# Fitting a nanobody to an ABM domain protein

The surface this nanobody covers spans helices, strands and loops of an ABM domain-containing protein from Thermodesulfobacteriota, and mixes charged side chains with hydrophobic ones.

Target sequence: MILLTIHMKVAPEKRQELTQAMVSLMISIRRRKGCLHCKFYYSAEDPNELCLFERWGSRQALTEHLRSEHFKVLLGAMSLLMEPHETRFFIEAPHFTIPGTENLCWMEMRQD

Starting nanobody: EVQLVESGGGLVQAGGSLRLSCVASGIDISDDLMAWYRQPPGNERDWVATIFRTLINYADSVKGRFTVSRDNAKNTLYLQMNSLEPEDTATYYCWDFFDDIWGQGTLVTVSS

Computed backbone of the complex, before any changes:
Amino acid sequence: MILLTIHMKVAPEKRQELTQAMVSLMISIRRRKGCLHCKFYYSAEDPNELCLFERWGSRQALTEHLRSEHFKVLLGAMSLLMEPHETRFFIEAPHFTIPGTENLCWMEMRQD
Amino acid sequence: EVQLVESGGGLVQAGGSLRLSCVASGIDISDDLMAWYRQPPGNERDWVATIFRTLINYADSVKGRFTVSRDNAKNTLYLQMNSLEPEDTATYYCWDFFDDIWGQGTLVTVSS
């Protein structure tokens, strides 16, 4: 099981538009083979902080998702609607073995 | 056949620079999630840097000294290593997450 979380910050005036786009995209993401969960959350502390939470059954399923047109649309929406410096991607695979290391990797979106 | 081949390792004095290359064949690594790892002699393999599209992250120990980049036209991943220190001595491996493919490694030795 592999976890993908995307942390985002949105300008207040764009929050509703981002939410509508994300809800539509989540429907498509949930239909993909190997998607176990896809949910979108607001932070209780800051309603302009958002998290897309995805659970995938296998590396292959996550790989097909990351290569998909739906994911490209997701990235496009994020770059148009979000604060550029506040987006972070995390891929957690605690049972995914990389020889000689912990199997946690995470990425930050480049600001420019 | 899918293959990653690292090159560019060698012996360098502390404070020096090296550029490692990872040439991919049998797959197109454009936009792929890829990483550099290193294995110091007698130790476990340590994460160095990750790249996915424009998203890049580095281990704290190399941040500011190492730069990962990708040339999509040459299907090649690079690791520019500056201000090298003796503790950077290791075999360096590139890894493609999507296909779970490792290169053979290239040895970097940093002398004091």

However plausible, the structures and binding effects here are computed, not measured. Numbering runs sequentially along each chain, without an antibody scheme. Edited residues always belong to the binder, and each variant is made from and compared with the baseline, the best design so far.

## Variant 1

Problem: What do L33P in CDR1 and F97R in CDR3 do to the starting design?

Solution: The variant is expected to be a weaker binder. Leu33 lay against target Met107, and Phe97 against target Arg59 and Leu62. No reliable pose emerges, but proline may distort the backbone, and arginine may repel Arg59.

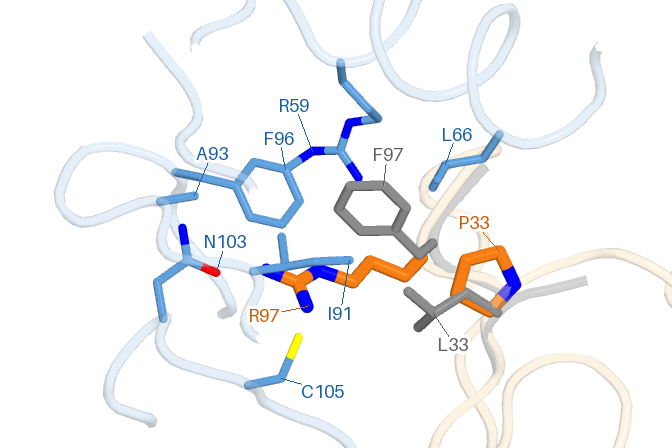
F97R and L33P laid onto the baseline pose near target Arg59, Leu66 and Ile91, with old side chains gray, new ones orange and target residues blue. In every panel, a dashed line is a polar contact in that particular model; the text goes by what most predictions agree on, which may be fewer bonds.

## Variant 2

Problem: How do R53N and I56V in CDR2 fare with F98W in CDR3?

Solution: A much weaker binder is expected. Phe98 rested on a target helix at Thr63, Leu66 and Arg67. Tryptophan may be too bulky there, though the uncertain pose and accompanying edits leave the cause open.

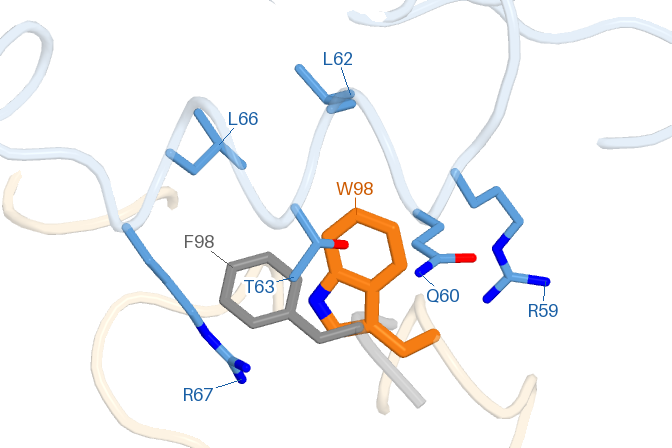
F98W beside target Thr63, Leu66 and Arg67.

## Variant 3

Problem: What follows from F52M and I56H in CDR2?

Solution: This is expected to be a weaker binder. His56 gains hydrogen bonds to target Arg110 and Asp112. Met52 keeps target Leu66 but trades Phe71 and Met107 for Met109, suggesting that a flexible chain fills this hydrophobic patch less well than a ring.

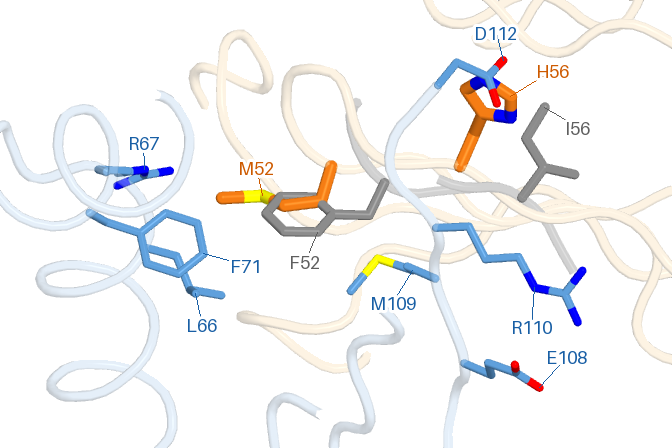
F52M and I56H with target Leu66, Phe71, Arg110 and Asp112.

## Variant 4

Problem: Do D99E and D100N in CDR3 change anything?

Solution: Binding is expected to stay about the same, and the baseline stands. Asn100 loses the salt bridge to target Arg59 but stays against it, while Glu99 only grazes target Arg67. That bridge may be dispensable.

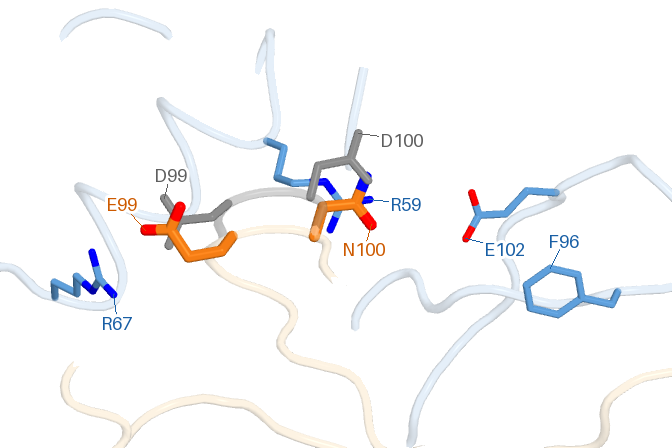
D100N and D99E near target Arg59 and Arg67.

## Variant 5

Problem: What if CDR2 takes F52D, L55F, I56K and N57W together?

Solution: The result is expected to be a much weaker binder. It finds no dependable placement. Replacing Phe52 with a carboxylate is a plausible cause, since target Leu66, Phe71 and Met107 offer no compensating charge.

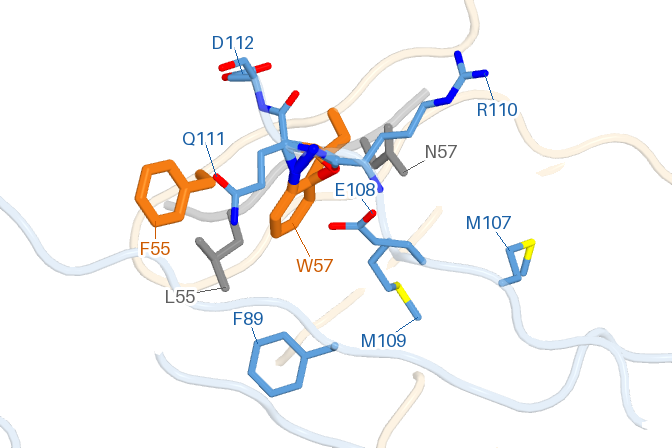
N57W and L55F near target Phe89, Met107 and Met109.

## Variant 6

Problem: How does N57I fare with F98D?

Solution: The pair is expected to make a much weaker binder. Asn57 hydrogen-bonded to the backbone of target Trp106, which isoleucine's side chain cannot do, and aspartate lacks the ring that covered the target helix. Either loss could explain the unresolved pose.

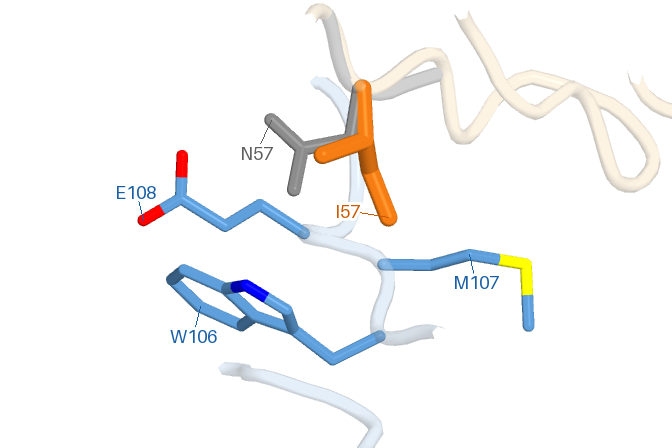
N57I laid onto the baseline pose beside target Trp106 and Met107.

## Variant 7

Problem: What comes of T54N, L55N and F97P?

Solution: A much weaker binder is expected, with no trustworthy pose. Leu55 met target Phe89 and Met109, unlikely partners for polar asparagine. Pro97 removes a ring and may bend the backbone that bonded to target Arg59.

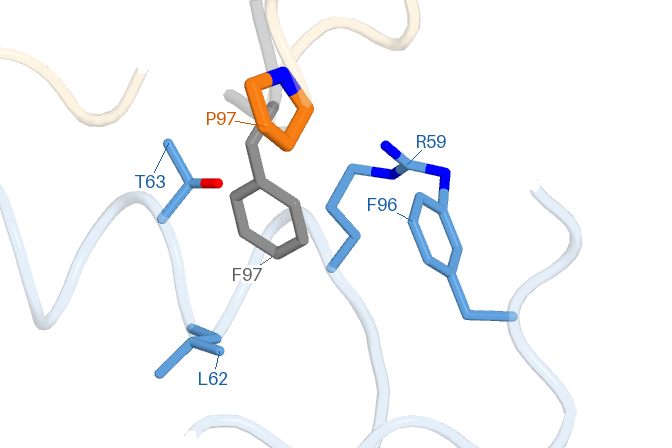
F97P laid onto the baseline pose near target Arg59 and Leu62.

## Variant 8

Problem: What happens when L33F and F97L exchange side chains between loops?

Solution: The variant is expected to be a weaker binder. Leu33 touched target Met107, and Phe97 target Arg59 and Leu62. Both positions stay hydrophobic, so shape may matter, but the new contacts are too uncertain to tell.

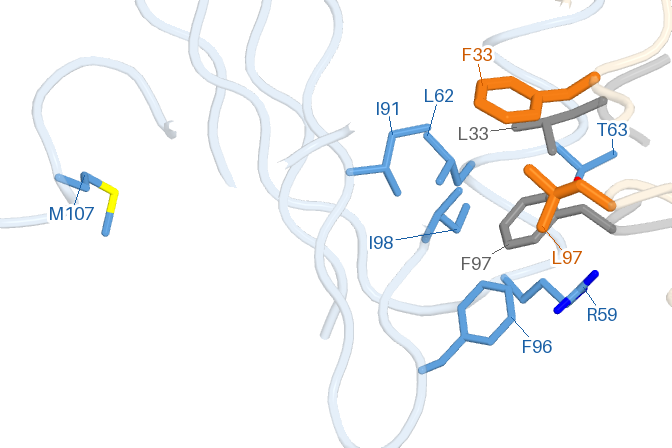
F97L and L33F with target Arg59, Ile91 and Met107.

## Variant 9

Problem: How do T50M, T54P and L55F in CDR2 fare with D100Q?

Solution: This is expected to be a stronger binder, and all four edits enter the baseline. Phe55 keeps target Phe89 and Met109 and adds Leu75, Met78, Thr87 and Met107, apparently filling hydrophobic space between helix and strands. Met50 reaches target Cys105. Pro54 rests on target Met109 and forms a backbone hydrogen bond with Arg110. Gln100 trades the salt bridge with target Arg59 for a hydrogen bond to Thr97's backbone. No single edit can take the credit.

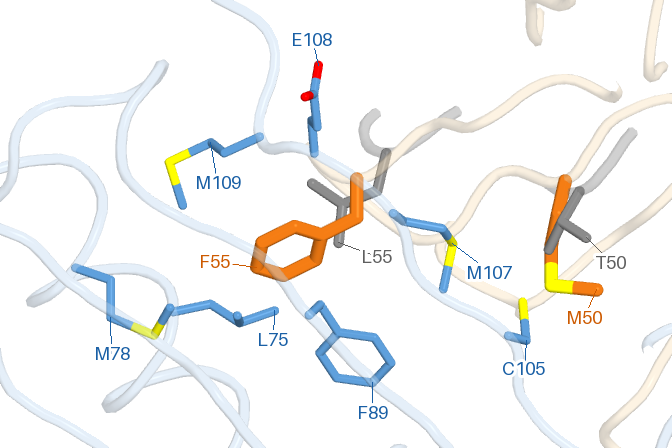
L55F and T50M among target Leu75, Met78, Phe89 and Cys105.

## Variant 10

Problem: What do D32E, R53W, P54A and N57M do to this baseline?

Solution: They are expected to make a much weaker binder. Glu32 keeps the salt bridge to target Arg67, and Trp53 adds target Lys72. However, Ala54 loses target Met109, and Met57 loses the hydrogen bond to target Trp106, perhaps loosening CDR2.

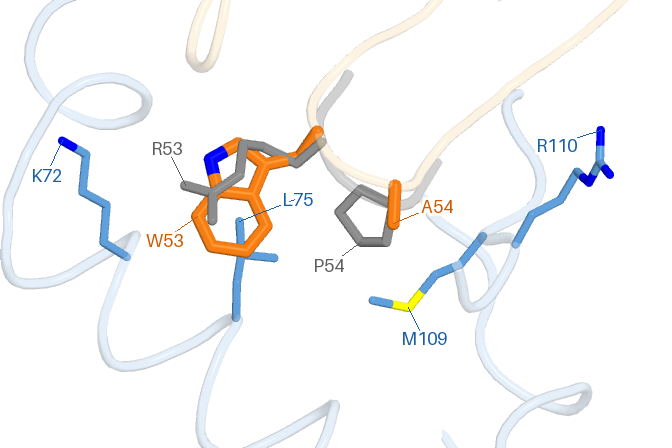
P54A and R53W with target Lys72, Leu75 and Met109.

## Variant 11

Problem: What is the effect of D32K, I51D, R53S and F98S?

Solution: A much weaker binder is expected, and it cannot be placed reliably. Lys32 reverses a charge that paired with target Arg67, while the serines probably give up contact with target Leu75 and Leu66.

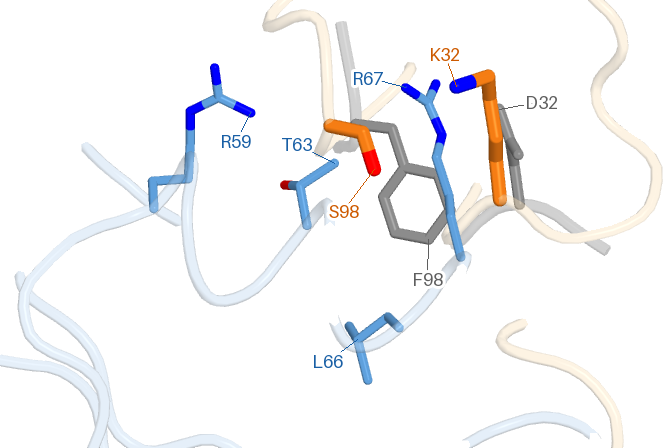
F98S and D32K laid onto the baseline pose near target Leu66 and Arg67.

## Variant 12

Problem: How does L33F fare when paired with M34L?

Solution: The variant is expected to be a stronger binder, and both edits are kept. Leu33 only brushed target Ile91 and Met107; Phe33 settles against both and Leu66, suggesting that the ring fills a hydrophobic gap. Leu34 makes no lasting target contact but could act through the fold. Variant 8 carried L33F with another partner and baseline, so context seems to matter.

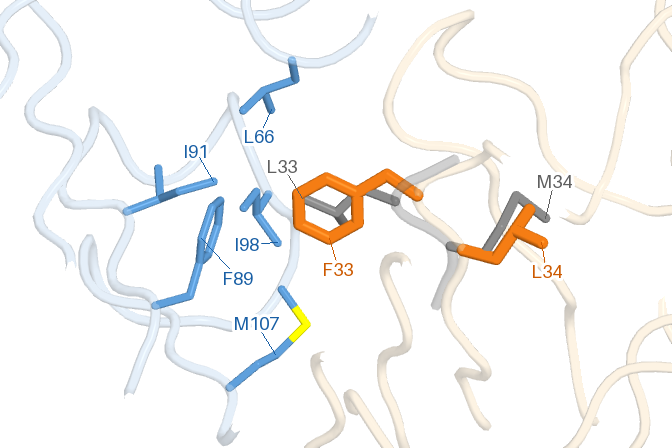
L33F and M34L with target Leu66, Ile91 and Met107.

## Variant 13

Problem: What results from D31S, P54S, I56M and F97Y?

Solution: This is expected to be a much weaker binder, in a different pose. Ser54 loses target Met109, and Tyr97 leaves target Arg59, Thr97 and Ile98 for Met1, Ile2 and Ile91. The added hydroxyl may fit the old site poorly.

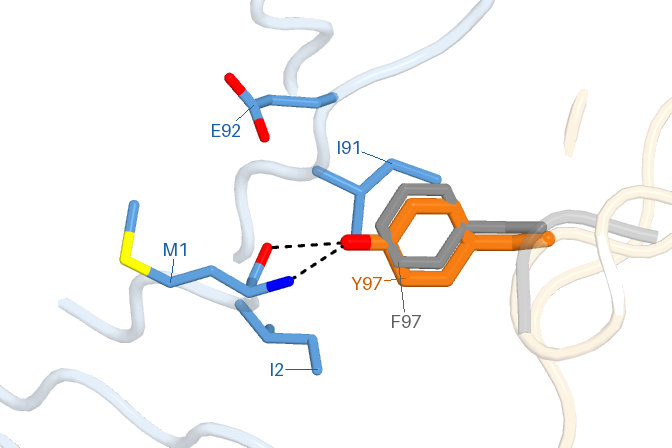
F97Y near target Met1, Ile2 and Ile91, with the old binder laid onto the new pose.

## Variant 14

Problem: Where do D31I, F33N, R53W and W95L lead?

Solution: The expectation is a much weaker binder, without a settled pose. Polar Asn33 probably suits target Leu66, Ile91 and Met107 poorly, and Leu95 offers less surface than tryptophan did to target Ile98 and Pro99.

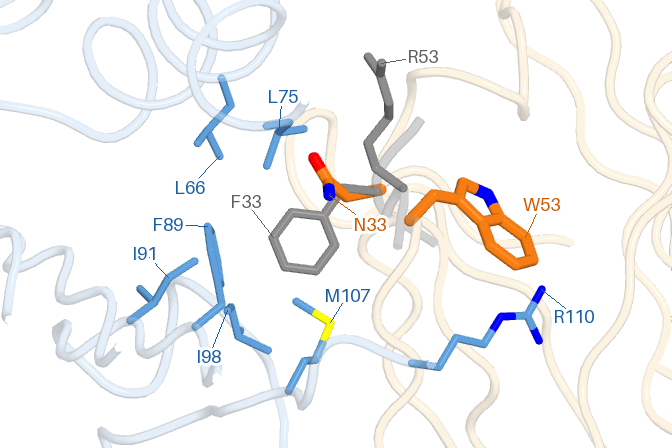
F33N and R53W laid onto the baseline pose near target Leu66, Leu75 and Ile91.

## Variant 15

Problem: What happens with P54G, F97L and Q100D?

Solution: The variant is expected to be a much weaker binder. Asp100 restores the salt bridge to target Arg59, but the pose shifts. Gly54 loses target Met109 and Arg110, Leu97 loses target Thr97 and Ile98, and binder Phe33 leaves target Leu66 and Met107. The charge pair apparently cannot repay the lost packing.

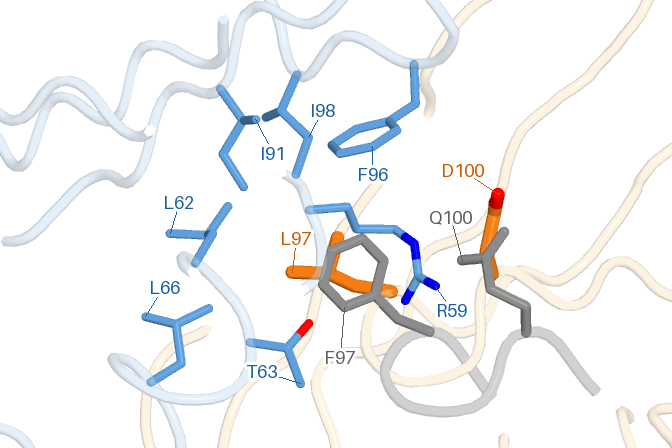
F97L and Q100D near target Arg59, Phe96 and Ile98.

## Variant 16

Problem: How do F33P, I51F and F98S affect the design?

Solution: A much weaker binder is expected. Pro33 retains only target Leu66, and Phe51 makes no lasting contact. Ser98 keeps its backbone hydrogen bond to target Arg59 but loses Thr63, Leu66 and Arg67, suggesting that the ring itself matters.

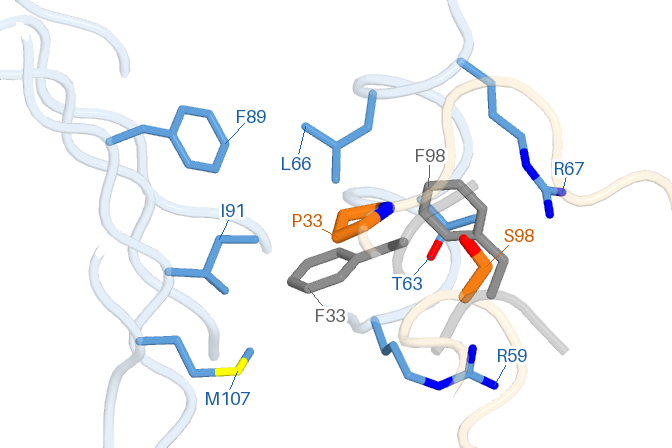
F98S and F33P with target Thr63, Leu66, Arg67 and Ile91.

## Variant 17

Problem: What do D28T and I29V in CDR1 do alongside D99E?

Solution: The result is expected to be a stronger binder and becomes the baseline. Asp99 only grazed target Arg67, whereas the longer Glu99 forms a salt bridge. Positions 28 and 29 stay off the target but may help indirectly. In variant 4, D99E came with neither bridge nor gain, so it cannot be credited alone.

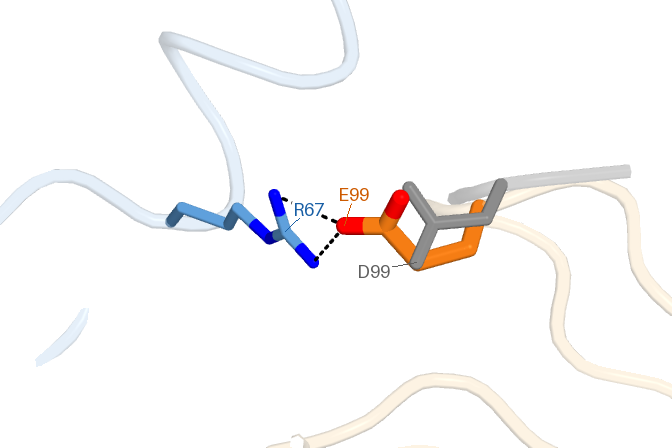
D99E beside target Arg67.

## Variant 18

Problem: What follows from F52L, R53P, I56V and F98Y?

Solution: This is expected to be a much weaker binder. Val56 and Tyr98 preserve their predecessors' contacts, but Leu52 loses target Leu66, Phe71 and Leu75, and Pro53 scarcely reaches Leu75. Thinner CDR2 packing seems the likeliest cause.

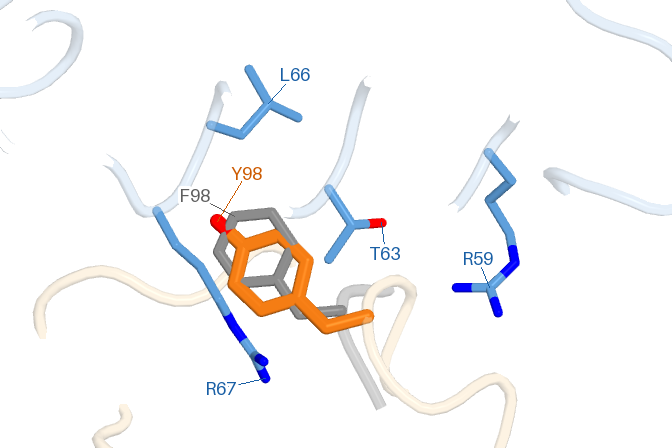
F98Y with target Arg59, Thr63, Leu66 and Arg67.

## What this target wants from a binder

The best design is variant 17, expected to be a much stronger binder than the start. It carries D28T, I29V, L33F, M34L, T50M, T54P, L55F, D99E and D100Q.

Final nanobody: EVQLVESGGGLVQAGGSLRLSCVASGITVSDDFLAWYRQPPGNERDWVAMIFRPFINYADSVKGRFTVSRDNAKNTLYLQMNSLEPEDTATYYCWDFFEQIWGQGTLVTVSS

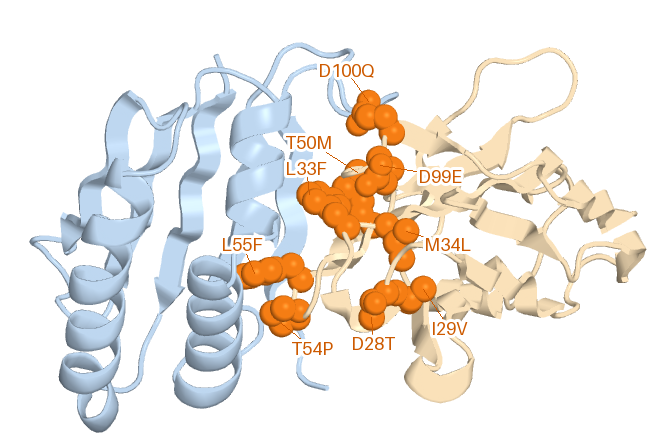
The final complex, with the target pale blue, the binder pale orange and side chains that differ from the start as orange spheres.

The predictions favor phenylalanines at binder positions 33, 52 and 55, together covering the hydrophobic surface around target Leu66, Leu75, Phe89 and Met107. In CDR3, they favor Phe97 against target Arg59 and Ile98, and Phe98 along the helix bearing target Thr63 and Arg67.

Around this core, they favor a long hydrophobic side chain at 50, proline at 54, and Asn57 hydrogen-bonding to the backbone of target Trp106. Glutamate at 99 can reach target Arg67, while position 100 can be a neutral amide.

Because edits came in groups, these preferences are inferences. The predictions argue against shrinking the core rings, replacing them with polar residues or proline, or giving up hydrophobic packing for an extra hydrogen bond or salt bridge.